The target is a bacterial DUF971 domain-containing protein.

Target sequence: MDPKQIDTDDQGRLRISWKDGQTTHYTPRQLRLACPCAQCVEEWTGAKLLDPDTVPENILLLETELVGRYALNFKWSDFHSTGIFSFDMLRRMAGLEP

Starting nanobody, numbered sequentially along its chain: QVQLVETGGGLVQAGGSLRLSCVASGGSVIIKLMGWFRQAPGKERDFVAGIVILSGITYYQDSVKGRFTISRDNAKNTVYLQMNSLKPEDTAVYYCKALVRRRGRGGKGYYVWGRGTLVTVSS

The predicted pose of the binder on its target:
Amino acid sequence: MDPKQIDTDDQGRLRISWKDGQTTHYTPRQLRLACPCAQCVEEWTGAKLLDPDTVPENILLLETELVGRYALNFKWSDFHSTGIFSFDMLRRMAGLEP
Amino acid sequence: QVQLVETGGGLVQAGGSLRLSCVASGGSVIIKLMGWFRQAPGKERDFVAGIVILSGITYYQDSVKGRFTISRDNAKNTVYLQMNSLKPEDTAVYYCKALVRRRGRGGKGYYVWGRGTLVTVSS
Repeated sequence: MDPKQIDTDDQGRLRISWKDGQTTHYTPRQLRLACPCAQCVEEWTGAKLLDPDTVPENILLLETELVGRYALNFKWSDFHSTGIFSFDMLRRMAGLEP
Repeated sequence: QVQLVETGGGLVQAGGSLRLSCVASGGSVIIKLMGWFRQAPGKERDFVAGIVILSGITYYQDSVKGRFTISRDNAKNTVYLQMNSLKPEDTAVYYCKALVRRRGRGGKGYYVWGRGTLVTVSS
């Protein structure tokens, strides 16, 4: 399922309006803790490498960028920026089907 | 073409203080985030402190909390790192890093690094 619009709401959350009419919201901390990059998740086992205690409670999402036609990359206030969040992943995080 | 220039490094005895400055210059840009990283010999470059420019929210590595303070002077496009109660393990090259975005084009952010300033803390 493809997004129709991607923006940030007035509380600093990522907001995605989907082409199927659904809208999902994600807090900065929710997304940061879910980062799928190799620094945060061991590629072979899927084990979480990211220590949640190293992520500030007041972490901010500073930039959002499209990756191809299927994913987002984020820049965080802790200078992290290596995660690729597919739209399928973002829908699963919100309890939706692809 | 944003450039970051660090100053204020030097040699100091343990327990002493230093103040680092990072001046951002160049381009029509919006600076969103500035901060400090450090690299000790044989180590990777590690986060020290950061500041979100518009909100003023600050972040610190646990090992420097209470000893280091990051601040910003909006008029001078300058970020400071006040380092107090310095320890030999604080010895490193300190690098300034910024997240910037060009005005009026695309809105994509990119990172810029400074060249670093050496801090040596003697025991």

All structures and binding outcomes here are computational predictions, and none has been measured.

## Variant 1: M34K and K97V

With M34K in CDR1 and K97V in CDR3, the nanobody scores far below the starting design. Originally, K97 rests against the target's F79 and M34 grazes it, but the variant has no reliable pose. Shortening K97 may uncover that ring, and a charge at 34 may disturb the nanobody's core.

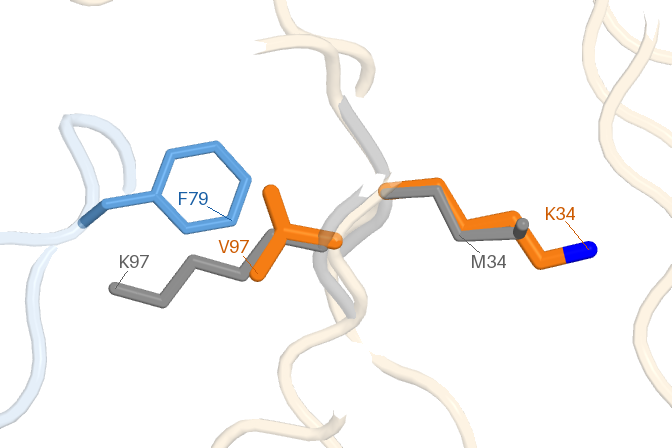
K97V and M34K overlaid on the earlier pose near target F79, with old side chains gray, new ones orange and target residues blue. Each close-up shows one of several predicted models, with close polar atoms joined by dashes; the discussion ignores those that don't recur across predictions.

## Variant 2: L99A and K108R

The CDR3 substitutions L99A and K108R make predicted binding much weaker. In the starting design, L99 lies against the target's L62 and K75, while K108 forms a salt bridge with its E65. The variant cannot be placed with confidence. Since arginine keeps the charge, losing leucine's nonpolar bulk is the likelier cause.

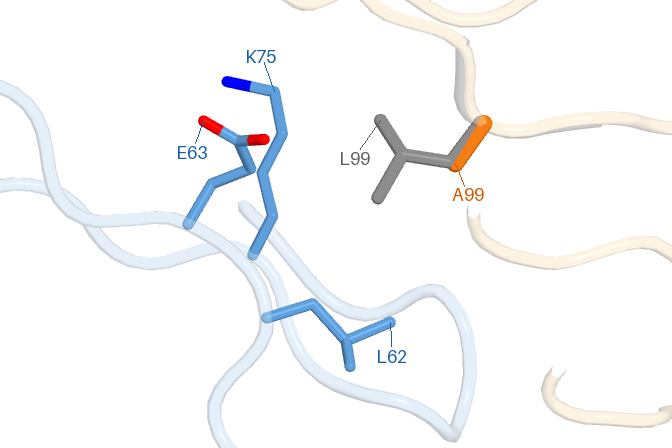
L99A overlaid on the earlier pose, with target L62, E63 and K75.

## Variant 3: G35S and Y111N

Combining G35S in CDR1 with Y111N in CDR3 also scores far below the start. G35 only brushes the target's F79, whereas Y111 covers its K75, F79 and S81. No dependable complex emerges. Asparagine may be too small and polar to replace the ring, or serine may crowd the space around glycine.

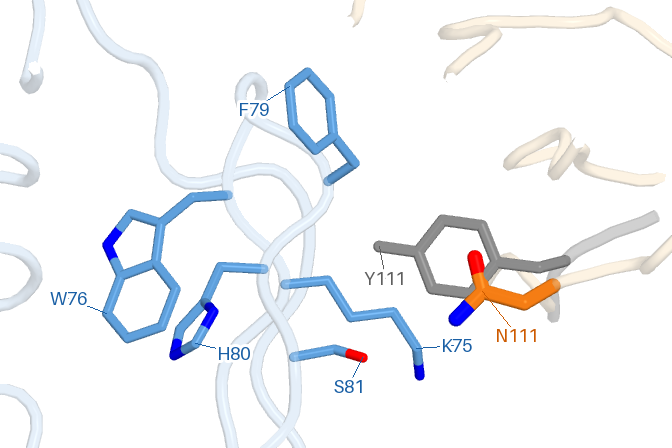
Y111N beside target K75, F79 and S81.

## Variant 4: G107A and G109A

Predicted binding is stronger with G107A and G109A in CDR3, and this variant becomes the running best. Position 107 makes no lasting target contact before or after. Position 109 goes from skimming the target's E63 and K75 to packing against them. Its new methyl group may fill a gap, though either alanine could also help by stiffening a glycine-rich loop.

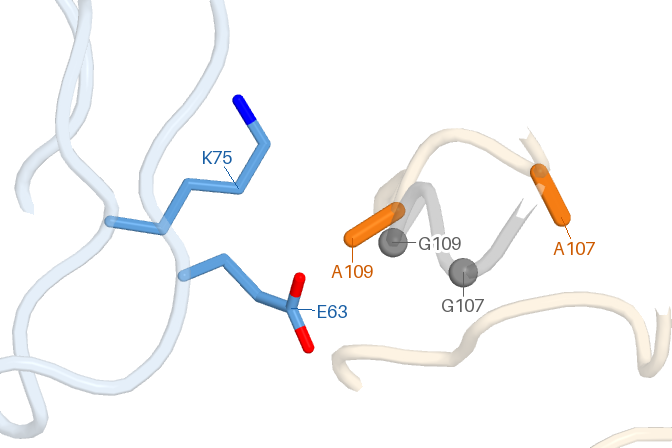
G107A and G109A, with target E63 and K75.

## Variant 5: L33Y and Y111H

L33Y in CDR1 and Y111H in CDR3 together score far below the running best. L33 had nestled among the target's L62, S77 and F79, while Y111 lay against its F79 and S81 and hydrogen-bonded to the F79 backbone. The new pose is uncertain. Tyrosine may be too bulky at 33, and histidine too polar at 111.

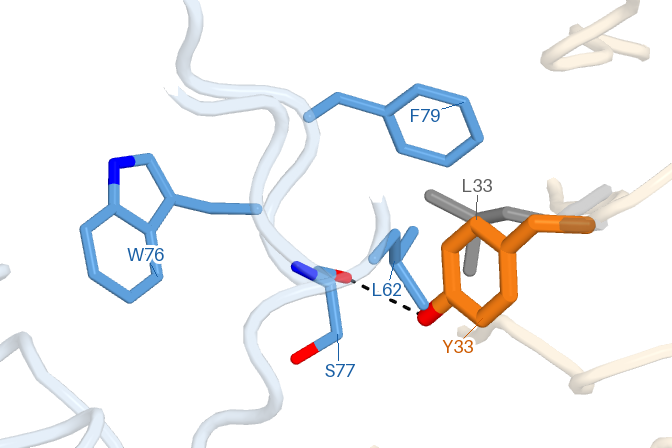
L33Y among target L62, S77 and F79.

## Variant 6: I57A

On its own, I57A in CDR2 leaves predicted binding much weaker. Isoleucine and alanine both make only glancing contact with the target's N58 and L60, so the contacts do not explain the loss. Isoleucine may help hold the loop in shape.

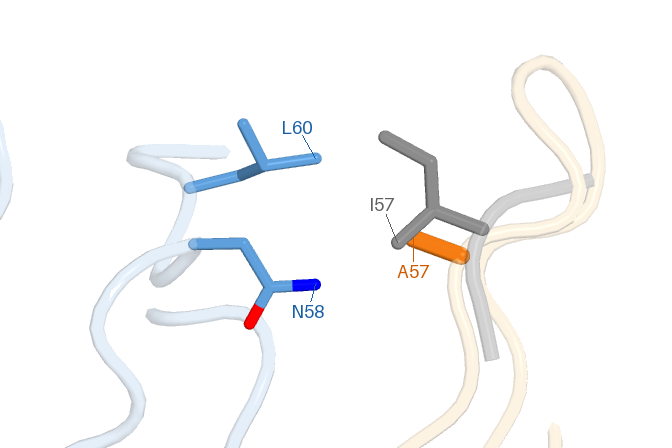
I57A near target N58 and L60.

## Variant 7: S55V

S55V, also in CDR2, scores above the running best and is carried forward with the two alanines. Like serine, valine only just reaches the target's L60. A nonpolar side chain may be a better neighbor for that leucine, but the contacts show no clear reason for the gain.

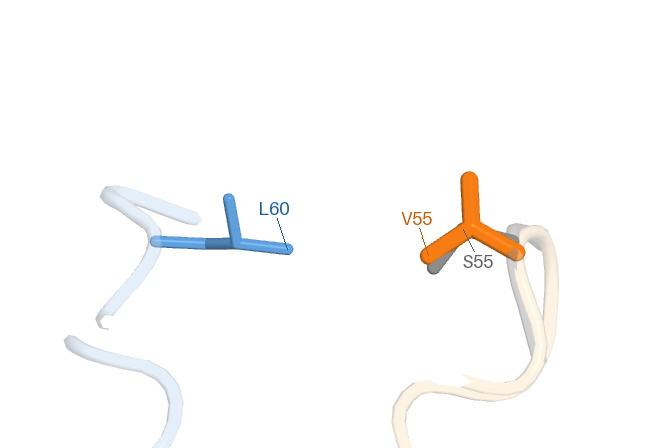
S55V near target L60.

## Variant 8: Y59S and R101Y

Predicted binding is much weaker with Y59S in CDR2 and R101Y in CDR3. Y59 had packed against the target's P56, N58 and S77, hydrogen-bonding to S77 and the N58 backbone. Serine scarcely reaches P56 and S77. Uncharged tyrosine at 101 loses a salt bridge to target E63, and the nanobody's K108 and A109 lose contacts with target E65. Either substitution could be responsible.

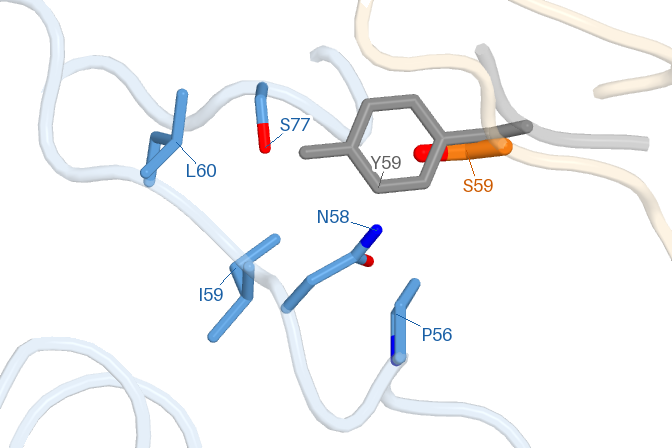
Y59S beside target P56, N58 and S77.

## Variant 9: K32D and L33I

The CDR1 pair K32D and L33I scores far below the running best. K32 had formed a salt bridge with the target's E63, and L33 had fitted against its L62, S77 and F79. No convincing pose remains. Aspartate probably repels E63, while isoleucine, which branches closer to the backbone, may fit less well than leucine.

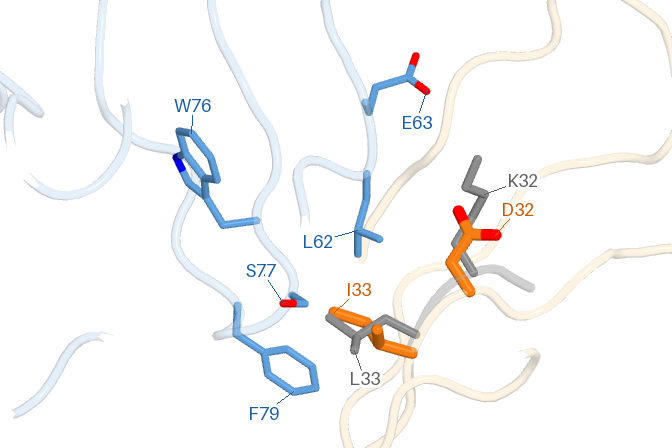
K32D and L33I, with target L62, E63, S77 and F79.

## Variant 10: Y59W

Y59W alone gives much weaker predicted binding. In this CDR2 position, tryptophan leans on the target's S77 and D78, giving up tyrosine's packing with P56 and N58 along with its hydrogen bonds. An aromatic ring is apparently not enough, and the site seems to favor tyrosine's shape and hydroxyl group.

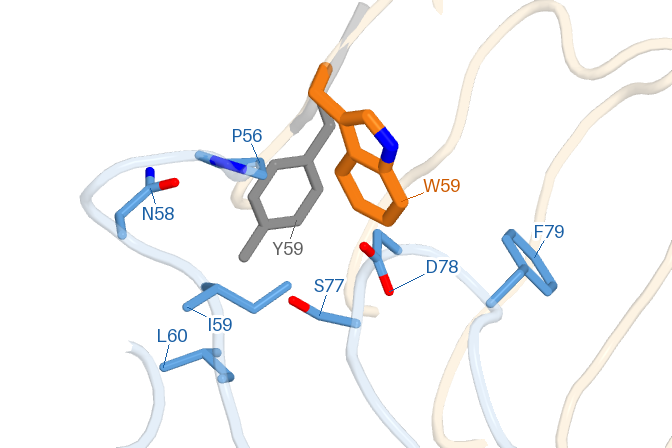
Y59W beside target P56, N58, S77 and D78.

## Variant 11: L33G and R101K

A variant with L33G in CDR1 and R101K in CDR3 scores far below the running best. Lysine preserves the salt bridge to the target's E63, but glycine trades leucine's packing against L62, S77 and F79 for a faint touch on F79. Elsewhere, the nanobody's V52 gains contact with target L62 and its Y111 leaves target K75. The missing leucine is the more plausible cause.

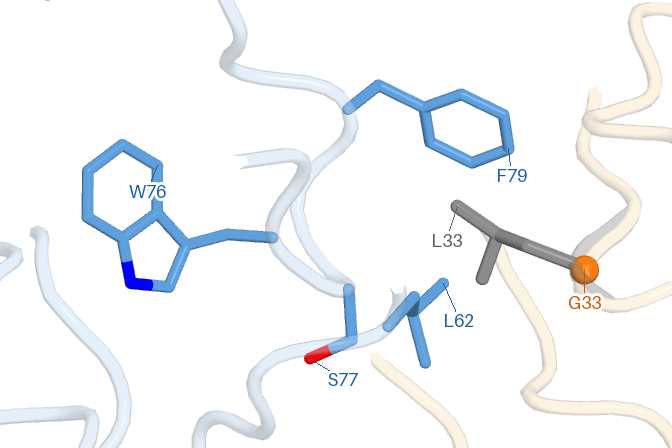
L33G among target L62, S77 and F79.

## Variant 12: L99K and R101N

With L99K and R101N in CDR3, predicted binding is again much weaker. The original residues supplied packing against the target's L62 and K75 and a salt bridge to its E63. The variant finds no reliable pose. Lysine would bring a like charge close to K75, and asparagine cannot form the salt bridge, so both may contribute.

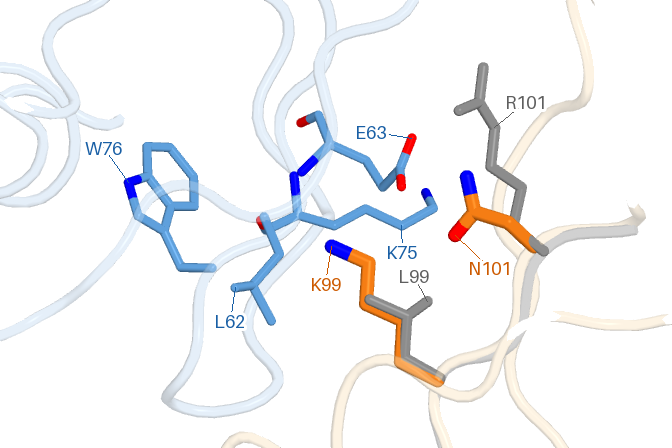
L99K and R101N overlaid on the earlier pose, with target L62, E63 and K75.

## Variant 13: K108R and Y111F

K108R and Y111F in CDR3 score above the running best, and both are kept. K108 had by now only been packing against the target's E65. Arginine adds a salt bridge to it and a hydrogen bond to the L66 backbone. Phenylalanine stays against target F79 and S81, but loses tyrosine's K75 contact and hydrogen bond to the F79 backbone. Neither substitution is tested alone, so the credit cannot be assigned.

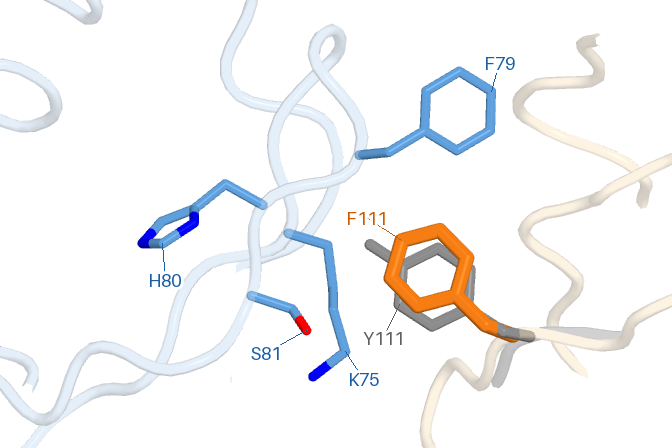
Y111F beside target K75, F79 and S81.

## Variant 14: R108I

R108I scores about level with the running best, which keeps its arginine. Isoleucine merely grazes the target's E65, with no salt bridge or hydrogen bond to L66. Those polar contacts therefore seem dispensable, perhaps because water competes for the same partners.

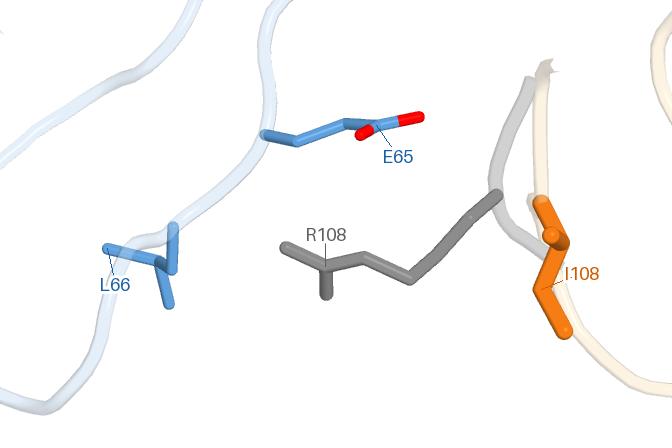
R108I near target E65 and L66.

## Variant 15: V52S

Predicted binding becomes much weaker with V52S in CDR2. Valine sits against the target's L60, which serine hardly touches. The nanobody's I57 picks up packing with L60, but its R108 loses the bond to target L66 and its F111 leaves target S81. The nonpolar contact at 52 may help seat the wider interface.

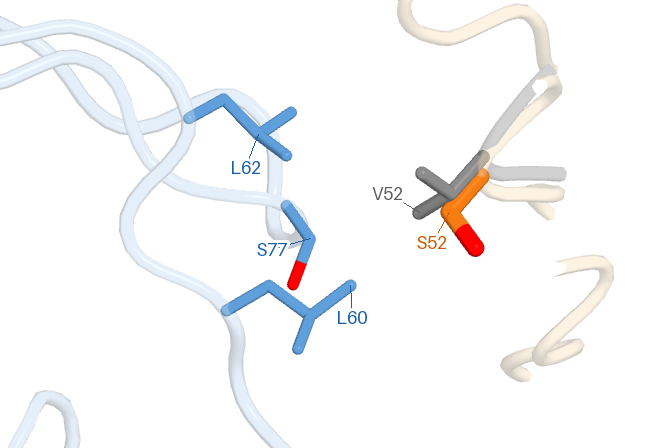
V52S with target L60, L62 and S77.

## Variant 16: G50W and L99S

Pairing G50W in CDR2 with L99S in CDR3 scores far below the running best. G50 had been just within reach of the target's F79, and L99 had pressed against its L62 and K75. The variant's placement is unresolved. Tryptophan may clash near F79, while serine probably sacrifices the leucine's packing.

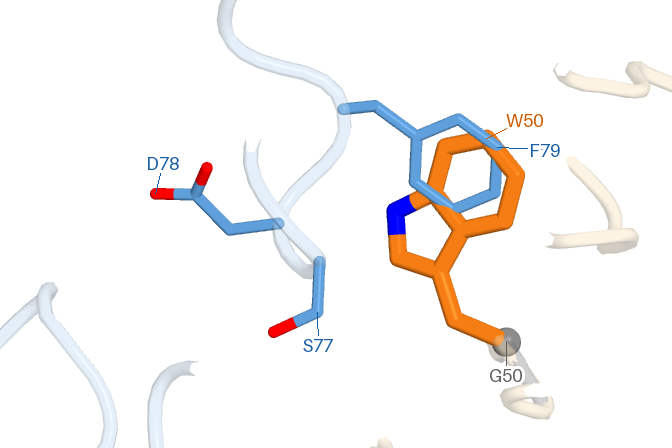
G50W overlaid on the earlier pose, with target S77, D78 and F79.

## Variant 17: K32R and Y59T

K32R in CDR1 with Y59T in CDR2 makes predicted binding weaker. Arginine retains the salt bridge to the target's E63 and adds a hydrogen bond to its L62 backbone. Threonine only brushes target P56, and losing tyrosine's packing and hydrogen bonds probably outweighs anything gained at 32.

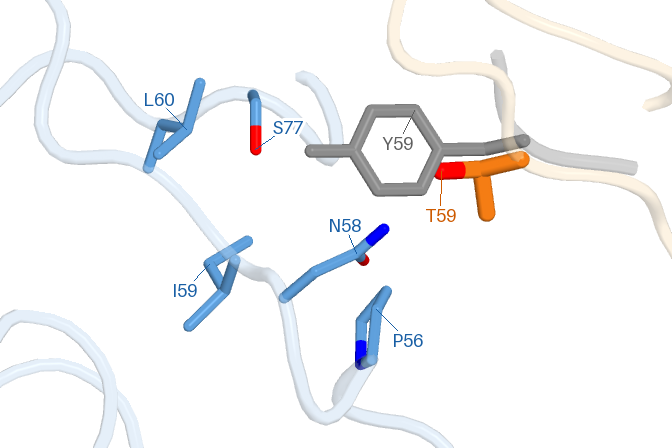
Y59T beside target P56, N58 and S77.

## What this target wants

The best design is variant 13, carrying S55V, G107A, K108R, G109A and Y111F. It scores far above the start, and its interface is predicted with confidence.

Final sequence: QVQLVETGGGLVQAGGSLRLSCVASGGSVIIKLMGWFRQAPGKERDFVAGIVILVGITYYQDSVKGRFTISRDNAKNTVYLQMNSLKPEDTAVYYCKALVRRRGRGARAYFVWGRGTLVTVSS

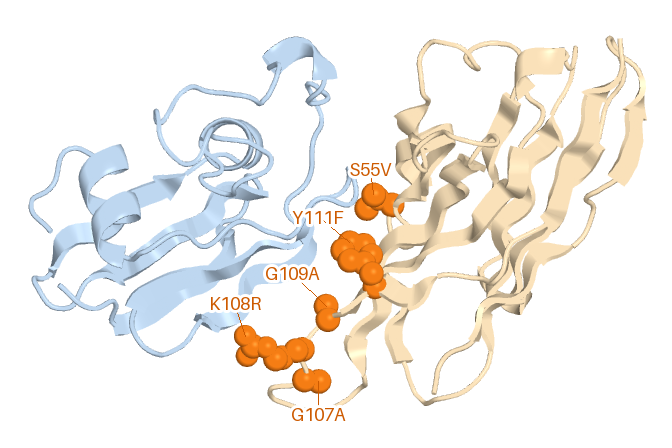
The final complex, with the target pale blue, the nanobody pale orange and side chains that differ from the start as orange spheres.

The predictions favor close, largely nonpolar packing over the target's L60, L62 and F79. On the nanobody, that means valine at 52, leucines at 33 and 99, and phenylalanine or tyrosine at 111, with K97 and the framework's F37 and F47 also surrounding F79. Position 59 favors tyrosine, which both packs and hydrogen-bonds at target N58 and S77.

Around this center, the best design meets the target's E63 with positive side chains at 32 and 101, while the charge at 108 appears optional. The predictions also favor isoleucine at 57, valine at 55 and the alanine pair at 107 and 109, even though most of these have little target contact.

The clearest things to avoid are serine at 52, alanine at 57 and tryptophan at 59, each of which greatly weakens predicted binding on its own. Paired substitutions argue, less directly, against replacing either leucine, shrinking Y59, putting a negative charge at 32, or placing a smaller polar residue at 111.